A patch of loop and helix rich in proline and isoleucine offers few charges to pair with, so a binder must fit small nonpolar surfaces while accommodating the polar backbone between them. That is the problem at this site on the putative FAD-linked sulfhydryl oxidase 347L from Iridoviridae, and the binder is an antibody Fv. All structures and outcomes here are computed predictions, and real binding may differ.

Target sequence: MTDIDPHIWGPSFWSTYHLYASSYPIHPTPIIMDAARSFVKTIPFTLPCSSCTDHAFAYIKNIQKQDPDLISIVSSKMLFEKFFIDFHNSVNYRLGKPLLPESVARKKWRF

Starting design: VH: QVQLQHSGGGLEQPGGSLRISCAASGFTISRSTISWVRQAPGKGLQWVSTIIGSGDITHYADSVRGRFTVSRDTSKNMVYLQMNSLRVEDTALYYCVKTESALDFWGQGTLVTVSS VL: DIQMTQSPATLSVSPGETVTLSCRASQSIKLLLAWYRHKAGQAPMILVSGASTRASGAPARFSGSGYGTEFTLTITSLQSEDFAVYYCLQNYDYPLTFGQGTKVEVK

Backbone model:
Amino acid sequence: MTDIDPHIWGPSFWSTYHLYASSYPIHPTPIIMDAARSFVKTIPFTLPCSSCTDHAFAYIKNIQKQDPDLISIVSSKMLFEKFFIDFHNSVNYRLGKPLLPESVARKKWRF
Amino acid sequence: QVQLQHSGGGLEQPGGSLRISCAASGFTISRSTISWVRQAPGKGLQWVSTIIGSGDITHYADSVRGRFTVSRDTSKNMVYLQMNSLRVEDTALYYCVKTESALDFWGQGTLVTVSS
Amino acid sequence: DIQMTQSPATLSVSPGETVTLSCRASQSIKLLLAWYRHKAGQAPMILVSGASTRASGAPARFSGSGYGTEFTLTITSLQSEDFAVYYCLQNYDYPLTFGQGTKVEVK
């Protein structure tokens, strides 16, 4: 088992995710949406923490139950930002950390 | 096997309307992205419109925005392009195209001619 | 709008030759470029997507490369069906735009 304490990698991973969403097009083309879809589906398998992997996989699978192509996530910058904010807060809730209101989160990662 | 069967082409006058259709087989329209591409006589390829997923997301080239409407009927596995306020420059061979990584699988096209 | 410029406009070559076609974007499109072969009387056929990924069903003699603004398609050992018009397409931003085409014709 090669688990790494999330406090070591977490801030860097979150910065990566939120900056990706911040740079996402307002009107993405289909291939940009497909790349984003693939990125989201692979997130759980890149996490160096078994419980983190299990949480992320379940979170994304639950969305896919009603939206198998993740259209509600990848179809615009606003939706993509919202997904990562909600995902981030789901992790913070599980870890007993403070949650960030959507408006505050959007301002924090706005560039 | 992915196939796209065209119908509905023909001759129309400027200012008229025409609907062209594309029947999909080997895949379902409800989870697919479809684009329309046209080629005017003696010209290159021009992207016209794209309809994504559920059909709530559509995009149009500036030259057709407000005049053309892309839509679909998932029960019939069909995509439509409603062309209103037709102009002579809309004369072209119109392709429907299944979009995956790019404009991947093309129908054979249907000819639309606009002349007085 | 992103303009795509192809060169040369026309290329006269013999069967069996290796050719390289060029496509230039007016701004960076990263790797989001596709190549098509368009034979008269047929629908266009995708050859390459993502600048360098050969499409399923495209012959192995086709290869693409490039990133940013400059892209190439290489056709090794030209076959009779390769005498056609070739288009590049950017799918980075709306509107999607094609190059004006390169005609490859028999010498």

Numbering is sequential along each chain; binder residues are marked VH or VL. At the start, VH Thr33 and Ile52 rest against target Pro30, VH His59 meets target His27, and VL Leu32 lies against target Ile31 and Ile32. The backbone of VL Asn91 hydrogen bonds to target Thr29, and VL Tyr94 covers target His27, Pro28 and Thr29. This design is the first running best.

What does VH R31W, in CDR-H1, do to the starting design? Predicted affinity falls sharply. The arginine has no stable contact with the target, and with tryptophan the antibody cannot be placed reliably. No lost contact explains this, and the candidate is dropped.

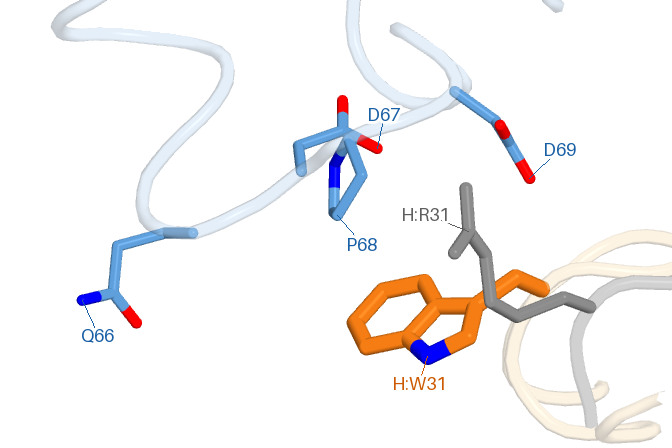
VH R31W near target Gln66 to Asp69, with the old side chain in gray, the new one in orange and target residues in blue. The close-ups each come from a single predicted structure, whose polar contacts are dashed; only those that persist from model to model count as bonds in the text.

How does a candidate with VH T50I in CDR-H2 and VL L96K in CDR-L3 fare? It is far inferior by the score. VH Thr50 makes no lasting contact and VL Leu96 only grazes target Thr29, yet the candidate has no dependable binding position. A charge or a larger nonpolar group may fit poorly where VH and VL meet, but the two effects cannot be separated.

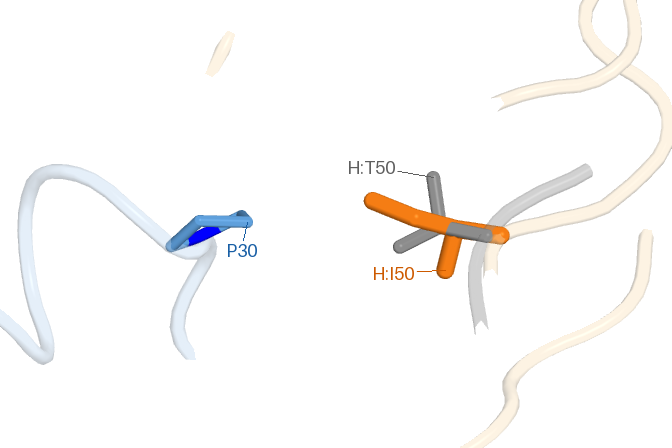
VH T50I beside target Pro30.

What follows from VL Y92W, in CDR-L3? Predicted affinity rises, and this candidate becomes the running best. Tyrosine only brushes target Thr29 and Ile32, whereas tryptophan settles against target Pro25 and Ile32. The larger indole probably spans these two nonpolar side chains more fully than a phenol ring can.

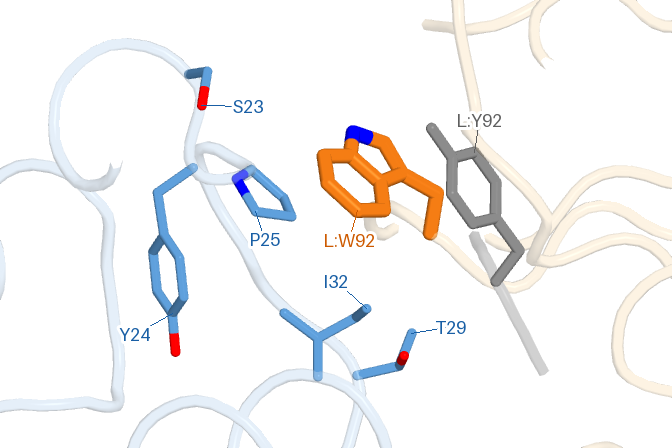
VL Y92W among target Ser23, Tyr24, Pro25, Thr29 and Ile32.

What happens when CDR-L3 takes VL N91K, D93L and Y94K together? The modelled interface deteriorates severely. In the running best, all three positions hydrogen bond to the target: VL Asn91 through its backbone to Thr29, VL Asp93 to the backbone of Ile26 and His27, and VL Tyr94 backbone to backbone with His27. The candidate cannot be positioned with confidence, perhaps because losing a ring and adding positive charge disturbs this pairing of loops.

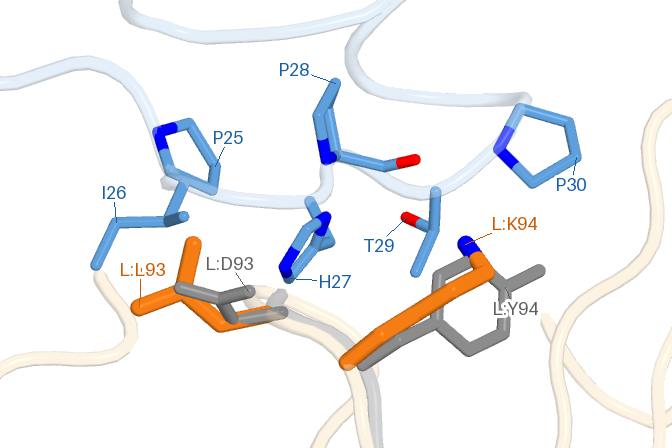
VL D93L and Y94K laid onto the earlier design's pose, with target Pro25 to Pro30.

How does VH E100D in CDR-H3, paired with VL Y94I, compare with the running best? Predicted affinity decreases greatly, and the binding position becomes uncertain. VH Glu100 has no consistent target contact, while VL Tyr94 lies along target His27 to Thr29. A branched isoleucine may be a poor replacement for that flat ring, although the VH substitution could also contribute.

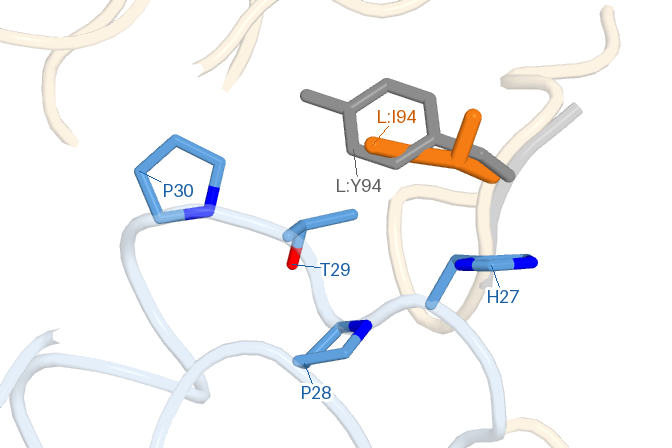
VL Y94I with target His27 to Pro30.

What is the effect of VH T99M, in CDR-H3? The candidate is much inferior by the score and is set aside. Threonine has no steady hold on the target here, and methionine yields no reliable complex, so the contacts leave the result unexplained.

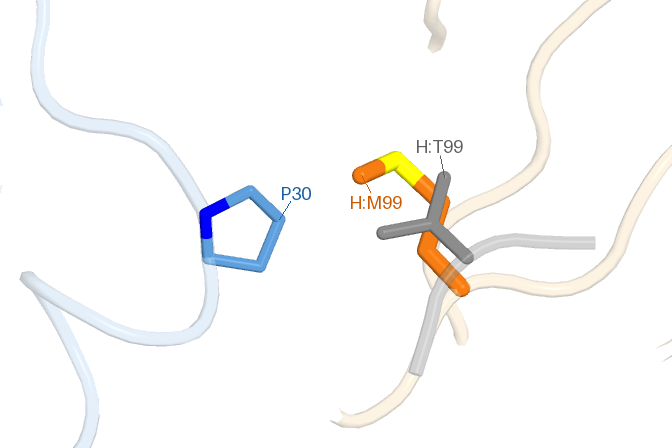
VH T99M next to target Pro30.

Where do VH S54N and G55S, neighbours in CDR-H2, take the design? The modelled interface improves, and both join VL Trp92 in the running best. VH Asn54 skims target Asp69 and Ile71 just as serine does, and VH position 55 has no stable contact before or after. The contacts show no cause; replacing a flexible glycine might steady the loop, but neither substitution is tested alone.

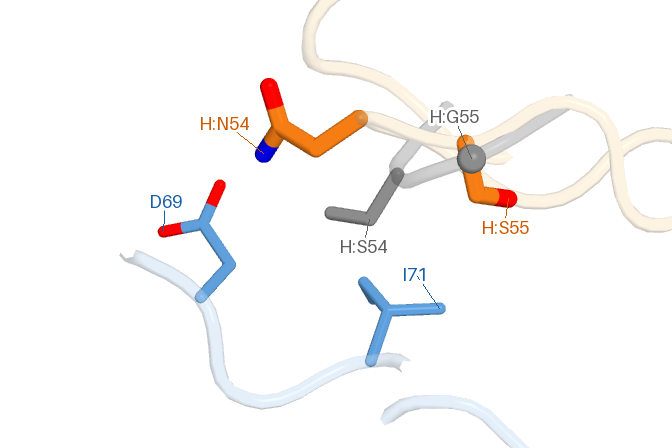
VH S54N and G55S with target Asp69 and Ile71.

What comes of removing a hydroxyl group with VL Y94F? Predicted affinity falls, so tyrosine stays. Phenylalanine keeps the backbone hydrogen bond with target His27, still covers His27 to Thr29, and also reaches target Pro30. These contacts do not account for the decline, and they show that touching more of the target need not improve a design.

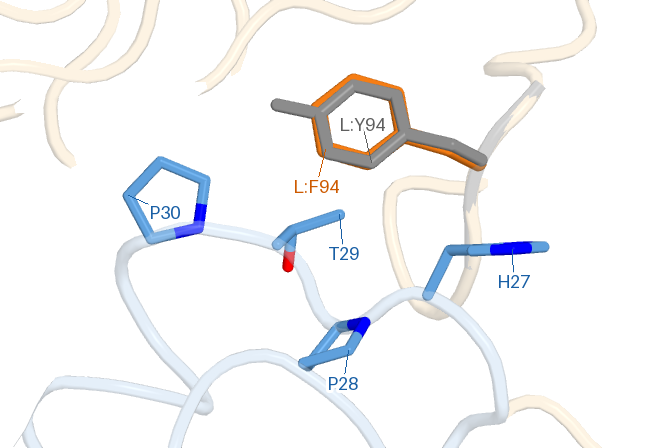
VL Y94F alongside target His27, Pro28, Thr29 and Pro30.

How does the design respond to the added nonpolar surface of VH N54L, VH S101F and VL D93W? The modelled interface deteriorates badly. Beforehand, VH Asn54 lightly touches target Asp69 and Ile71, VH Ser101 in CDR-H3 grazes target Ile31, and VL Asp93 hydrogen bonds to the target backbone at Ile26 and His27. Afterwards no trustworthy arrangement emerges. Crowding is plausible, but cannot be traced to one position.

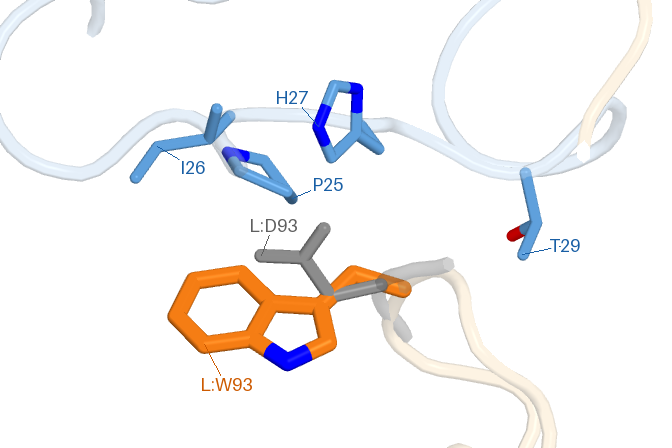
VL D93W with target Pro25, Ile26, His27 and Thr29.

What about VL K30T in CDR-L1, combined with VL Y94H and L96F? Predicted affinity decreases steeply, with no well-defined complex. In the running best, VL Lys30 and Leu96 make only glancing contact with target Ser23 and Thr29, respectively, while VL Tyr94 is closely engaged. The smaller, more polar histidine may cover the target loop poorly, though either accompanying substitution could matter.

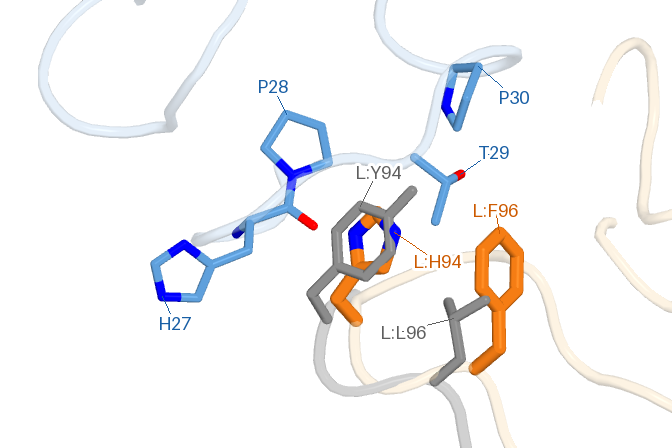
VL Y94H and L96F near target His27 to Pro30.

Which way does the prediction move with VH S30R in CDR-H1 and VL W92Y? By the score, this candidate is far inferior. Neither serine nor arginine at VH position 30 engages the target steadily. VL Tyr92 still meets target Pro25 and Ile32 and adds a hydrogen bond to the backbone of target Ser23. The result agrees with the earlier preference for tryptophan, suggesting that ring surface outweighs this bond, but the arginine may carry its own cost.

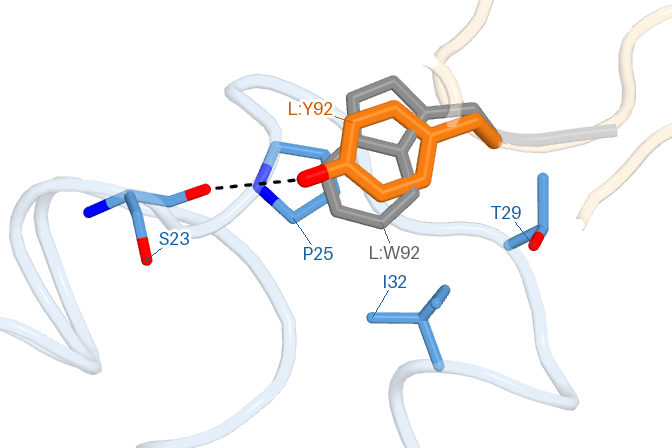
VL W92Y with target Ser23, Pro25, Thr29 and Ile32.

What results from VH T33A in CDR-H1 together with VL D93E and Y94V? The modelled interface deteriorates greatly, and the antibody has no reliable placement. In the running best, VH Thr33 rests on target Pro30, while VL Asp93 and Tyr94 both hydrogen bond to the target backbone. Alanine and valine offer less surface than the residues they replace, and the longer glutamate may misplace its carboxylate; any of these could contribute.

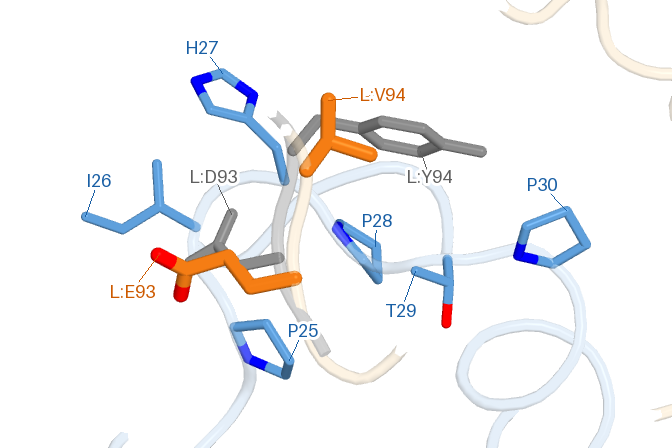
VL D93E and Y94V with target Pro25 to Pro30.

And if VL W92Y comes with VH T99M? Predicted affinity again falls a long way. VH Met99 presses against target Pro30, which threonine only brushes in the running best. Meanwhile VL Tyr92 holds target Ile32 but loses Pro25. The smaller ring is a plausible cause, although methionine has also fared poorly alone.

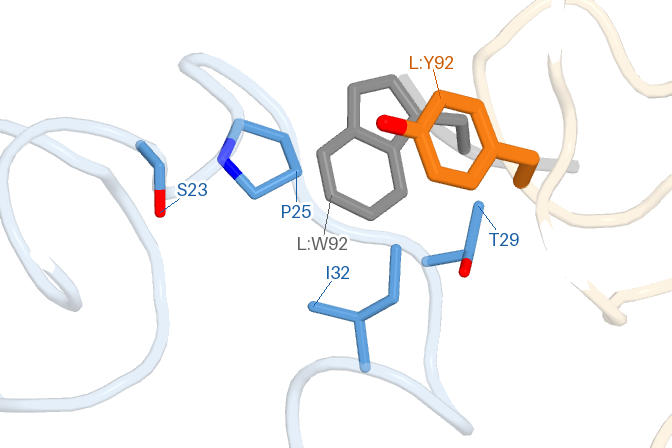
VL W92Y beside target Ser23, Pro25, Thr29 and Ile32.

How do VH S55F and H59Y in CDR-H2 perform alongside VL Y94N? The candidate is far inferior by the score. In the running best, VH Ser55 has no lasting target contact, but VH His59 and VL Tyr94 both lie against target His27. The new complex is too uncertain to show contacts. Changing both partners of that histidine may disrupt the fit, and asparagine has no ring to lay along the loop.

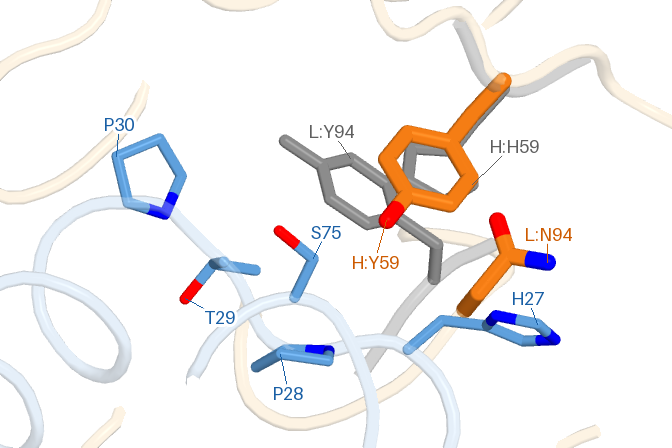
VL Y94N and VH H59Y laid onto the earlier design's pose, with target His27 to Pro30 and Ser75.

What happens when VH T33S, VH T99M and VL Y94F are combined? Predicted affinity increases, and all three enter the running best. VH Ser33 keeps threonine's contact with target Pro30, VH Met99 turns a light touch on that proline into close packing, and VL Phe94 reaches it too while retaining tyrosine's contacts. Elsewhere, VH Asn54 now rests against target Asp69. Both T99M and Y94F are unfavourable alone, so perhaps the smaller serine makes room for the side chains to gather around the proline. No candidate isolates T33S, however, and the credit belongs to the combination.

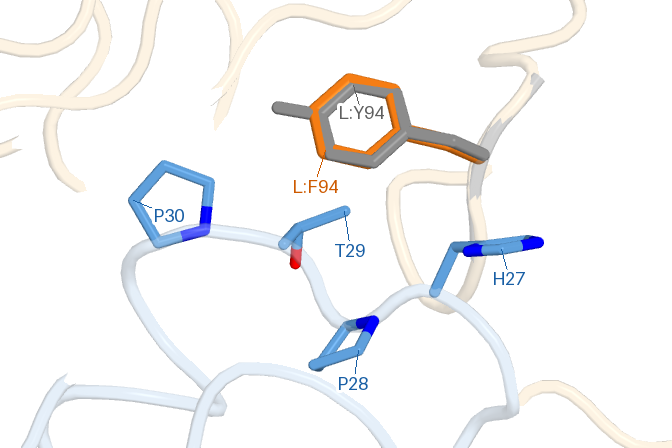
VL Y94F with target His27, Pro28, Thr29 and Pro30.

What does exchanging an acid for an amide with VL D93Q do? Predicted affinity is essentially unchanged, and the running best keeps aspartate. That residue lies against target Pro25 and His27 and hydrogen bonds to the backbone of target Ile26 and His27, whereas glutamine only skims those three residues and target Thr29. The bonds therefore appear dispensable in this setting.

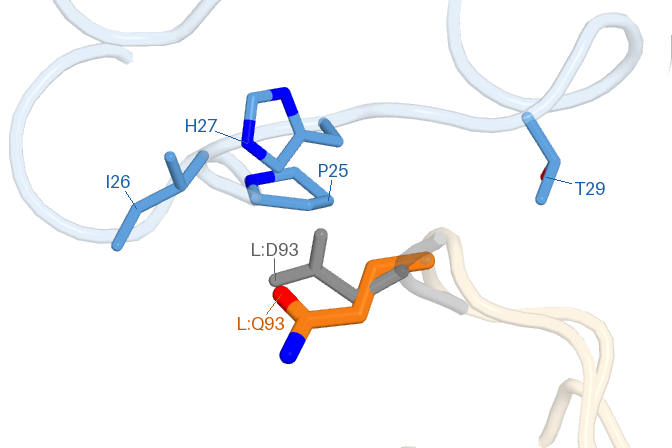
VL D93Q with target Pro25, Ile26, His27 and Thr29.

The best design overall carries VH T33S, S54N, G55S and T99M with VL Y92W and Y94F. It is far superior to the starting design by the score, and its interface is predicted with confidence.

Final design: VH: QVQLQHSGGGLEQPGGSLRISCAASGFTISRSSISWVRQAPGKGLQWVSTIIGNSDITHYADSVRGRFTVSRDTSKNMVYLQMNSLRVEDTALYYCVKMESALDFWGQGTLVTVSS VL: DIQMTQSPATLSVSPGETVTLSCRASQSIKLLLAWYRHKAGQAPMILVSGASTRASGAPARFSGSGYGTEFTLTITSLQSEDFAVYYCLQNWDFPLTFGQGTKVEVK

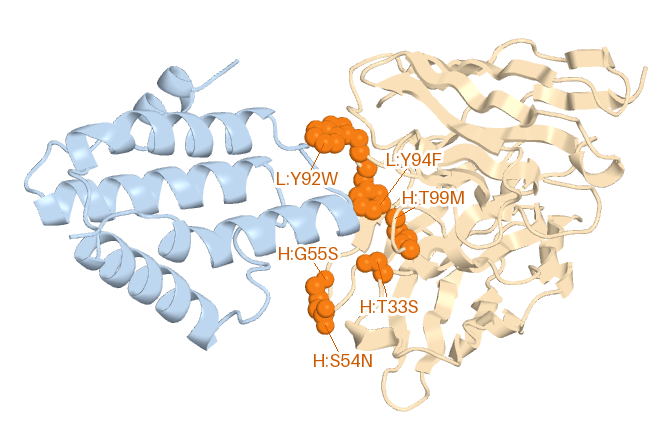
The whole final complex, with the target in pale blue, the binder in pale orange and the side chains that differ from the start as orange spheres.

The predictions favor a binder that lays CDR-L3 along target Pro25 to Ile32 and surrounds target Pro30. They prefer tryptophan at VL position 92, bridging target Pro25 and Ile32, and a six-membered aromatic ring at VL position 94. Phenylalanine comes out ahead there only in company with a small serine at VH position 33 and a flexible methionine at VH position 99, which join VH Ile52 around target Pro30. Backbone hydrogen bonds from VL positions 91 and 94 align the loops, while VL position 93 accepts aspartate or glutamine. Around this core, VH His59 meets target His27, VL Leu32 meets target Ile32, and the small polar VH Asn54 and Ser55 meet target Asp69 and Ile71.

The predictions argue against a smaller ring at VL position 92 and tryptophan at VH position 31. They also disfavor aliphatic, charged or small polar residues at VL position 94, new lysines in CDR-L3 and bulky nonpolar groups at VL position 93, though that evidence comes only from combined substitutions. Side chains that share a target residue are best judged together, since a substitution that lowers predicted affinity alone can belong to a set that raises it.